Q: The target is a bacterial GIY-YIG domain-containing protein, with this sequence: MVIGTHKVTLPPSMLQRGFWLYAWRVIAPDVQELVYVGRTGDNSSPNASPAYIRMGQHLGSAETQNALRKHLVNRGIPPETCQSFDLVAHGPIYPEVEKPENFSHEDQLLRKQLMEKHIPLRDIVGAMEKQLAEDLGKAGYTLLNTVKWRHKVDPELWKPIRAAFAEHFPRLKEVVDVR

The starting binder is a nanobody, numbered sequentially along its chain: QVQLVESGGGPVEAGGSLRLSCAASGRSASLYNMAWFRQAPGKEREFLSVLYGPSTITSIADSVKGRFTMSRDPAKITVYLQMNGLKPEDTAVYYCAAIVPAFLRSSYRPEDVSDWGQGTQVTVSS

A model of the two together, with the target as the first chain:
Amino acid sequence: MVIGTHKVTLPPSMLQRGFWLYAWRVIAPDVQELVYVGRTGDNSSPNASPAYIRMGQHLGSAETQNALRKHLVNRGIPPETCQSFDLVAHGPIYPEVEKPENFSHEDQLLRKQLMEKHIPLRDIVGAMEKQLAEDLGKAGYTLLNTVKWRHKVDPELWKPIRAAFAEHFPRLKEVVDVR
Amino acid sequence: QVQLVESGGGPVEAGGSLRLSCAASGRSASLYNMAWFRQAPGKEREFLSVLYGPSTITSIADSVKGRFTMSRDPAKITVYLQMNGLKPEDTAVYYCAAIVPAFLRSSYRPEDVSDWGQGTQVTVSS
Repeated sequence: MVIGTHKVTLPPSMLQRGFWLYAWRVIAPDVQELVYVGRTGDNSSPNASPAYIRMGQHLGSAETQNALRKHLVNRGIPPETCQSFDLVAHGPIYPEVEKPENFSHEDQLLRKQLMEKHIPLRDIVGAMEKQLAEDLGKAGYTLLNTVKWRHKVDPELWKPIRAAFAEHFPRLKEVVDVR
Repeated sequence: QVQLVESGGGPVEAGGSLRLSCAASGRSASLYNMAWFRQAPGKEREFLSVLYGPSTITSIADSVKGRFTMSRDPAKITVYLQMNGLKPEDTAVYYCAAIVPAFLRSSYRPEDVSDWGQGTQVTVSS
């Protein structure tokens, strides 16, 4: 491998648009393990981006998008000094709502109709985002962010997704699942 | 656990139409993916269609695309399978299925299903 050459391999499924749930695992310079939890599926538009886009957004320079970078900097950890960044992403859980070919964000009626289809899916995955953050915290991981959301998970829907994250965050196996 | 009750099956002549219904009940039934499968005599259960969670977004198997459509009553936890242009080879027991939405697929397998209905017989005569 050439010095300065870096390879990233993405499974093609990570290109799919839809509602994703993910967790970052960051190994700080002192080997402290830090975790950040997020999801795709916009709060205020009927869009649900692929999870891989978060790789550039969260660690980039655009302040409206770079929450992971900000959390690290606020802790005195320049991201470039970290040992590694792992993105563990699960999804899509639900598809992005289909848009007509000529959709414009300025079409207020059509946008409202799409949002009506989007919101129930967003609310379900938002509850999972909150539950993932809570479960990781109970398991002893150090969270970089706090997830606030008004909806609770359905335990039957959450169980298999939690199990998938437990394969990459093994301390989750030692924490009692929601009932 | 989601309880599923199918209805609308029966005999029909080739070229005819039927609409199957599936009434879902149980805790959070409206959040599950709802699917239709069928099983012809001596064959494995075949995926036909899925409707994702509380949405109206569907995926239809290629073998019935253009003839079958899946929909939902927006006022009820009821999903439908509209079957047009029926052929004798469509003769089967049709099953409603509930699938925990753990990951998105355009086609699901019987082992992905968490809850099955009892099935409704469709018999297409020549």

A: All structures and effects on binding here are computed predictions, not measurements.

Q: The first step makes V100P and A102G in the nanobody's CDR3. Both original residues touch the target's P160, and the backbone of A102 hydrogen-bonds to the target's H90. What happens?

A: Computed binding goes down. G102 keeps the hydrogen bond, but neither new residue holds on to P160, which may explain the loss. The starting design remains the reference, the best design so far.

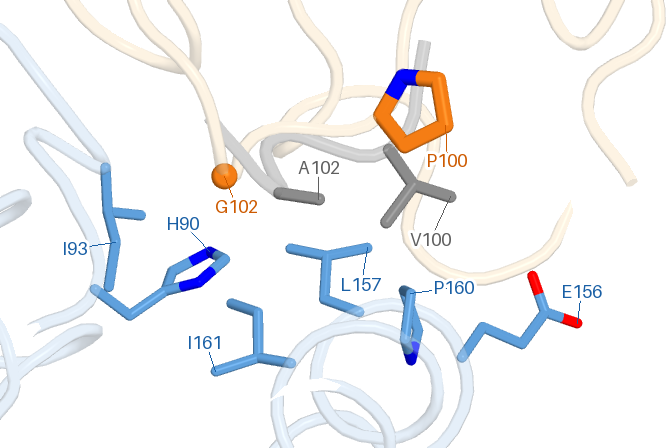
V100P and A102G near the target's H90 and P160, with old side chains gray, new ones orange and target residues blue. Each close-up shows one of several predicted models, with close polar atoms joined by dashes; the text goes by what most predictions agree on, which may be fewer bonds.

Q: What about L31R in CDR1, with V100K? L31 lies against the target's I124 and L157, and its backbone bonds to the target's Y94.

A: The pair brings a large predicted loss. R31 keeps those contacts and adds a salt bridge to the target's D154, while K100 forms one with E156. However, the target's P160 loses both nanobody partners. Exposed salt bridges may be poor compensation for hydrophobic packing.

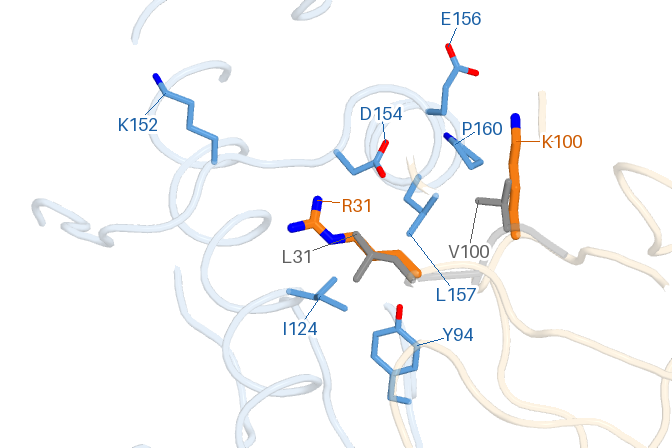
L31R and V100K with the target's Y94, I124, D154, E156, L157 and P160.

Q: In CDR1, R27 grazes the target's D154 and Y32 rests on its L157. How do R27N and Y32W fare?

A: They are predicted to impair binding severely. The nanobody can no longer be placed reliably, so there are no contacts to explain the result or single out either mutation.

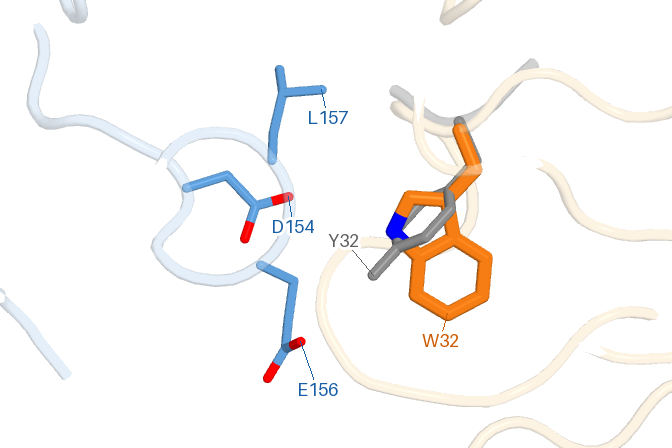
Y32W beside the target's D154, E156 and L157.

Q: And Y32I alone, at that contact with the target's L157?

A: This is a predicted loss. Isoleucine hardly reaches L157, and packing on the target's D154 passes from the nanobody's S28 to L31. The thinner L157 contact may contribute, though it need not be the cause.

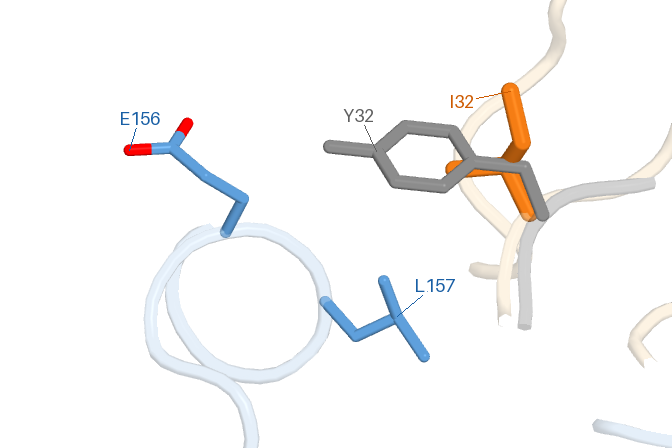
Y32I near the target's E156 and L157.

Q: In CDR2, S55 touches the target's L121, and I57 lies across its P95 and V97. What do S55F and I57L do?

A: Computed binding falls sharply, and the complex has no dependable arrangement. A bulky ring or a differently branched chain could disturb the fit, but that is conjecture.

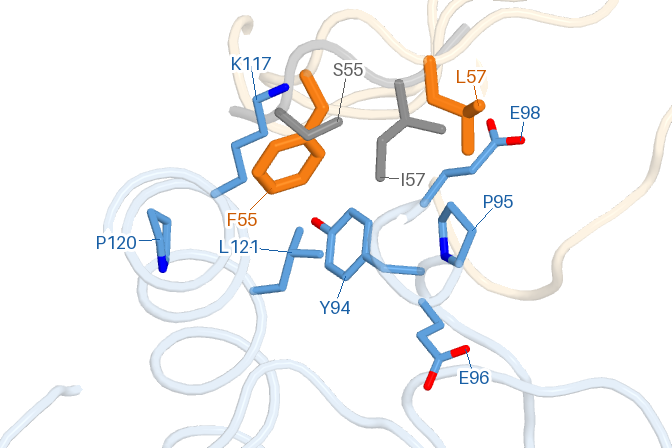
S55F and I57L with the target's Y94, P95, K117, P120 and L121.

Q: Next come A102W and L104A in CDR3. A102 meets the target's H90 and P160. L104 sits against the target's P92, Y94 and P95, with a backbone-to-backbone hydrogen bond to P92.

A: This step is a predicted gain and becomes the reference. W102 keeps the backbone bond and lays its ring against H90 and P160. A104 retains all of leucine's partners, so the longer chain seems unnecessary. Elsewhere, the nanobody's L31 loses its bond to Y94, and I57 trades P95 for the target's K117. Neither mutation can take the credit alone.

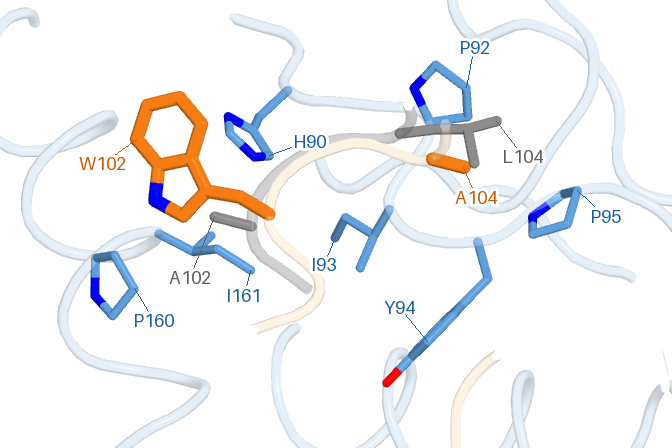
A102W and L104A with the target's H90, P92, Y94, P95 and P160.

Q: On this background, what does Y32V do to the tyrosine's contact with the target's L157?

A: Computed binding is essentially unchanged, and the reference stays. Valine only brushes L157, much as isoleucine does. The backgrounds differ, but the contacts do not explain why only isoleucine is penalized.

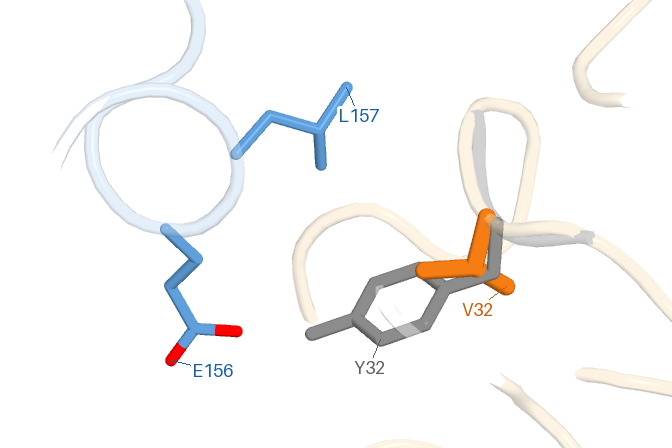
Y32V near the target's E156 and L157.

Q: Y52 in CDR2 covers the target's P95, and P101 in CDR3 meets its Y94 and L157. What follows from Y52N with P101M?

A: A large predicted loss follows, with no trustworthy placement of the nanobody. The pair removes a favorable aromatic-proline contact and a proline that may stiffen CDR3. Either could matter.

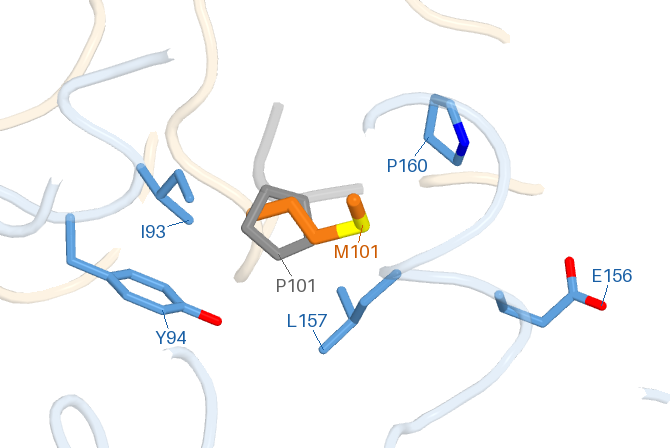
P101M among the target's I93, Y94, E156, L157 and P160.

Q: W102 lies against the target's H90 and P160 and bonds to H90 through its backbone. What about W102T?

A: It is predicted to improve binding, making this the new reference. T102 keeps the hydrogen bond but gives up the packing, and the nanobody's I57 leaves the target's K117. The large ring is evidently dispensable. Threonine's preference for an extended backbone might suit bonding to the strand that carries H90, though the contacts alone do not explain the gain.

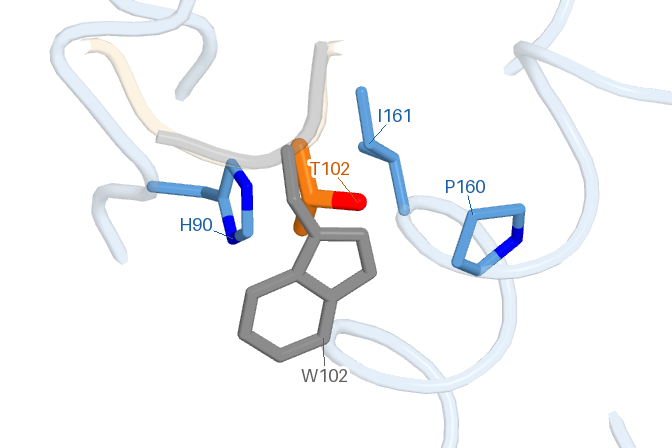
W102T beside the target's H90, P160 and I161.

Q: Now take Y32P with F103Y. Y32 contacts the target's L157, while F103 in CDR3 rests on its H90 and G91.

A: Computed binding drops steeply, and the binding geometry becomes uncertain. Proline could distort CDR1, or the added hydroxyl could fit poorly near H90, but these possibilities cannot be separated.

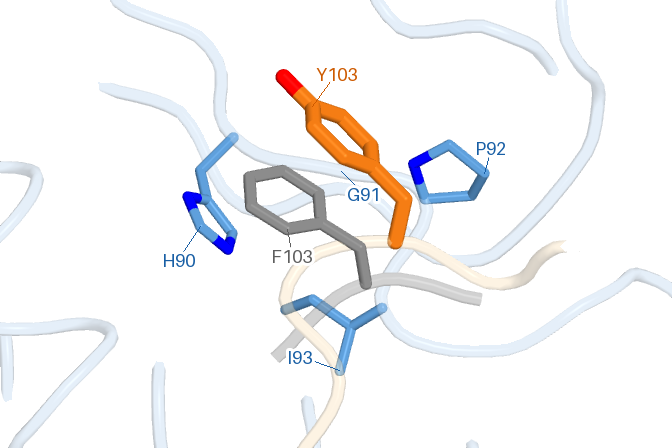
F103Y, with the variant superimposed on the earlier design's pose, near the target's H90, G91, P92 and I93.

Q: Y32F removes just the hydroxyl from the ring that touches the target's L157. Does that matter?

A: The prediction shows no real change, so tyrosine stays. F32 contacts L157 and also the target's E156, suggesting that the hydroxyl contributes little.

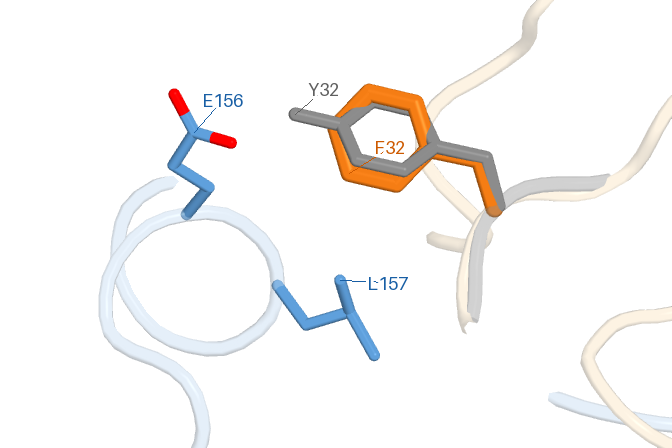
Y32F with the target's E156 and L157.

Q: S28 in CDR1 hydrogen-bonds to the target's D154, and in the current reference I57 touches its P95 and V97. How do S28R and I57V compare?

A: Together they are predicted to impair binding. R28 lies against D154 and forms a salt bridge, while the shorter V57 reaches only V97. Losing P95 might hurt, but arginine could also be responsible.

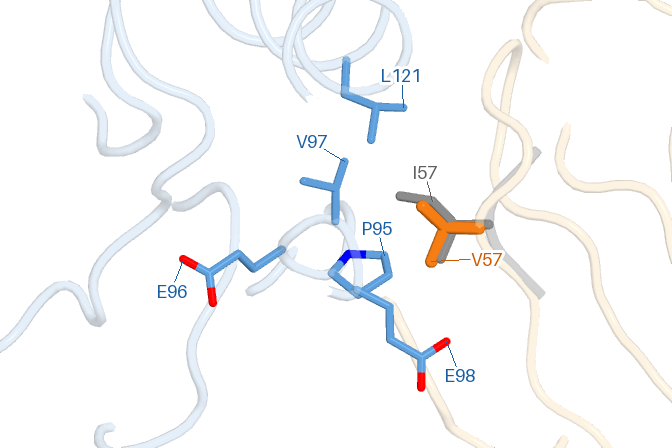
I57V near the target's P95, V97 and L121.

Q: What if S28R, replacing that bond to D154, comes with P101Y, replacing the proline against the target's Y94 and L157?

A: Computed binding goes down. The salt bridge forms again, but Y101 finds no lasting partner and the nanobody's L31 leaves L157. New contacts arise, including the nanobody's V100 with L157 and T102 with the target's I161, yet do not compensate. Lost proline packing is a plausible cause, although arginine's own effect remains unknown.

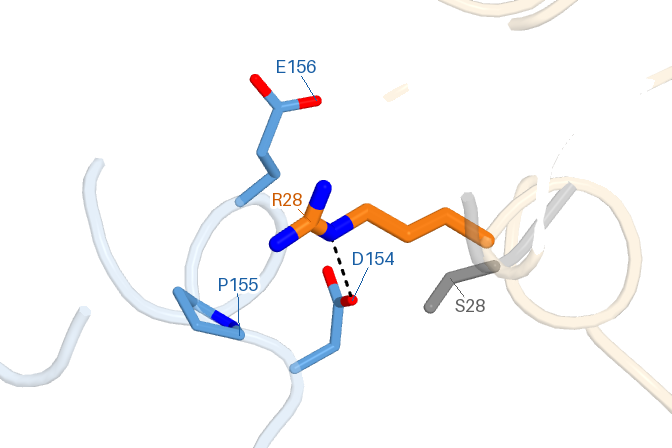
S28R beside the target's D154, P155 and E156.

Q: What does V100P do by itself, where valine meets the target's P160?

A: It gives a large predicted loss. P100 makes no persistent contact with the target. Here the effect belongs to this mutation alone, probably through lost packing, a constrained CDR3 backbone or both.

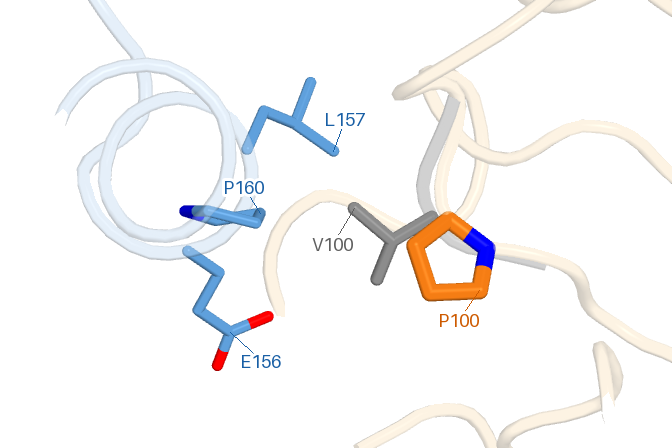
V100P near the target's E156, L157 and P160.

Q: And V100Y, a larger side chain at the same P160 contact?

A: This too is predicted to impair binding greatly. Tyrosine leaves P160 and only skims the target's E156, while the nanobody's Y32 loses L157. The site seems to suit valine's compact shape, since proline, lysine and tyrosine all miss P160.

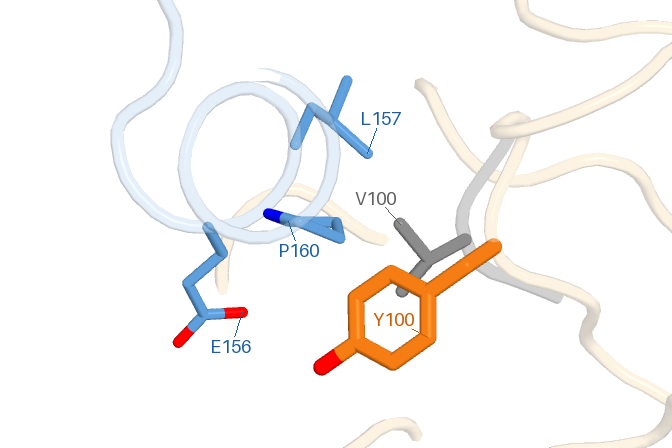
V100Y near the target's E156, L157 and P160.

Q: What happens with S28D, where serine hydrogen-bonds to the target's D154?

A: The result is a predicted loss. D28 still touches D154, but two negative charges now sit close together in place of the hydrogen bond, and they probably repel.

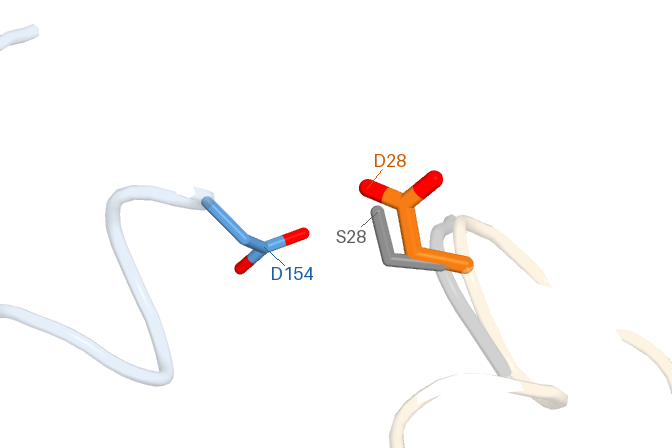
S28D next to the target's D154.

Q: Which design is best overall?

A: The one carrying A102T and L104A relative to the start. It shows a large predicted gain over that design and has a confidently modelled interface. Its sequence is: QVQLVESGGGPVEAGGSLRLSCAASGRSASLYNMAWFRQAPGKEREFLSVLYGPSTITSIADSVKGRFTMSRDPAKITVYLQMNGLKPEDTAVYYCAAIVPTFARSSYRPEDVSDWGQGTQVTVSS

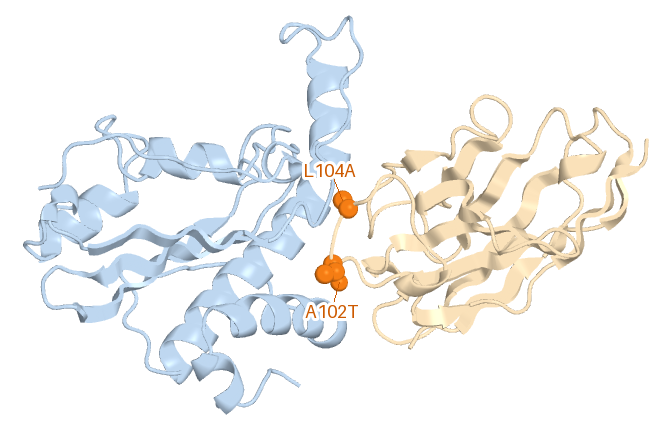
The final complex, with the target pale blue, the nanobody pale orange and side chains that differ from the start as orange spheres.

Q: What does this target want from a binder?

A: The predictions favor a CDR3 that follows the target's H90 to P95 segment, with backbone hydrogen bonds from T102 to H90 and from A104 to P92. Threonine is preferred to tryptophan at 102, and alanine suffices at 104. Between them, F103 covers the target's H90 and G91.

Nonpolar packing surrounds those bonds. The nanobody's compact V100 meets the target's P160, P101 meets Y94 and L157, and L31 and Y32 also lean on L157. In CDR2, Y52 and I57 cover the target's P95, while P54 and S55 meet the helix bearing P120, L121 and I124. The case for valine at 100 is direct, whereas L31, Y52, S55, I57, P101 and F103 are changed only in pairs. Position 32 accepts phenylalanine or valine without benefit, and a small, neutral hydrogen-bond donor at 28 suits the target's D154.

The predictions argue against proline or tyrosine at 100, an acid at 28 and, on the starting background, isoleucine at 32. They also discourage trading packing for charge, since every variant that adds a salt bridge to the target's D154 or E156 loses nonpolar contacts and has lower computed binding.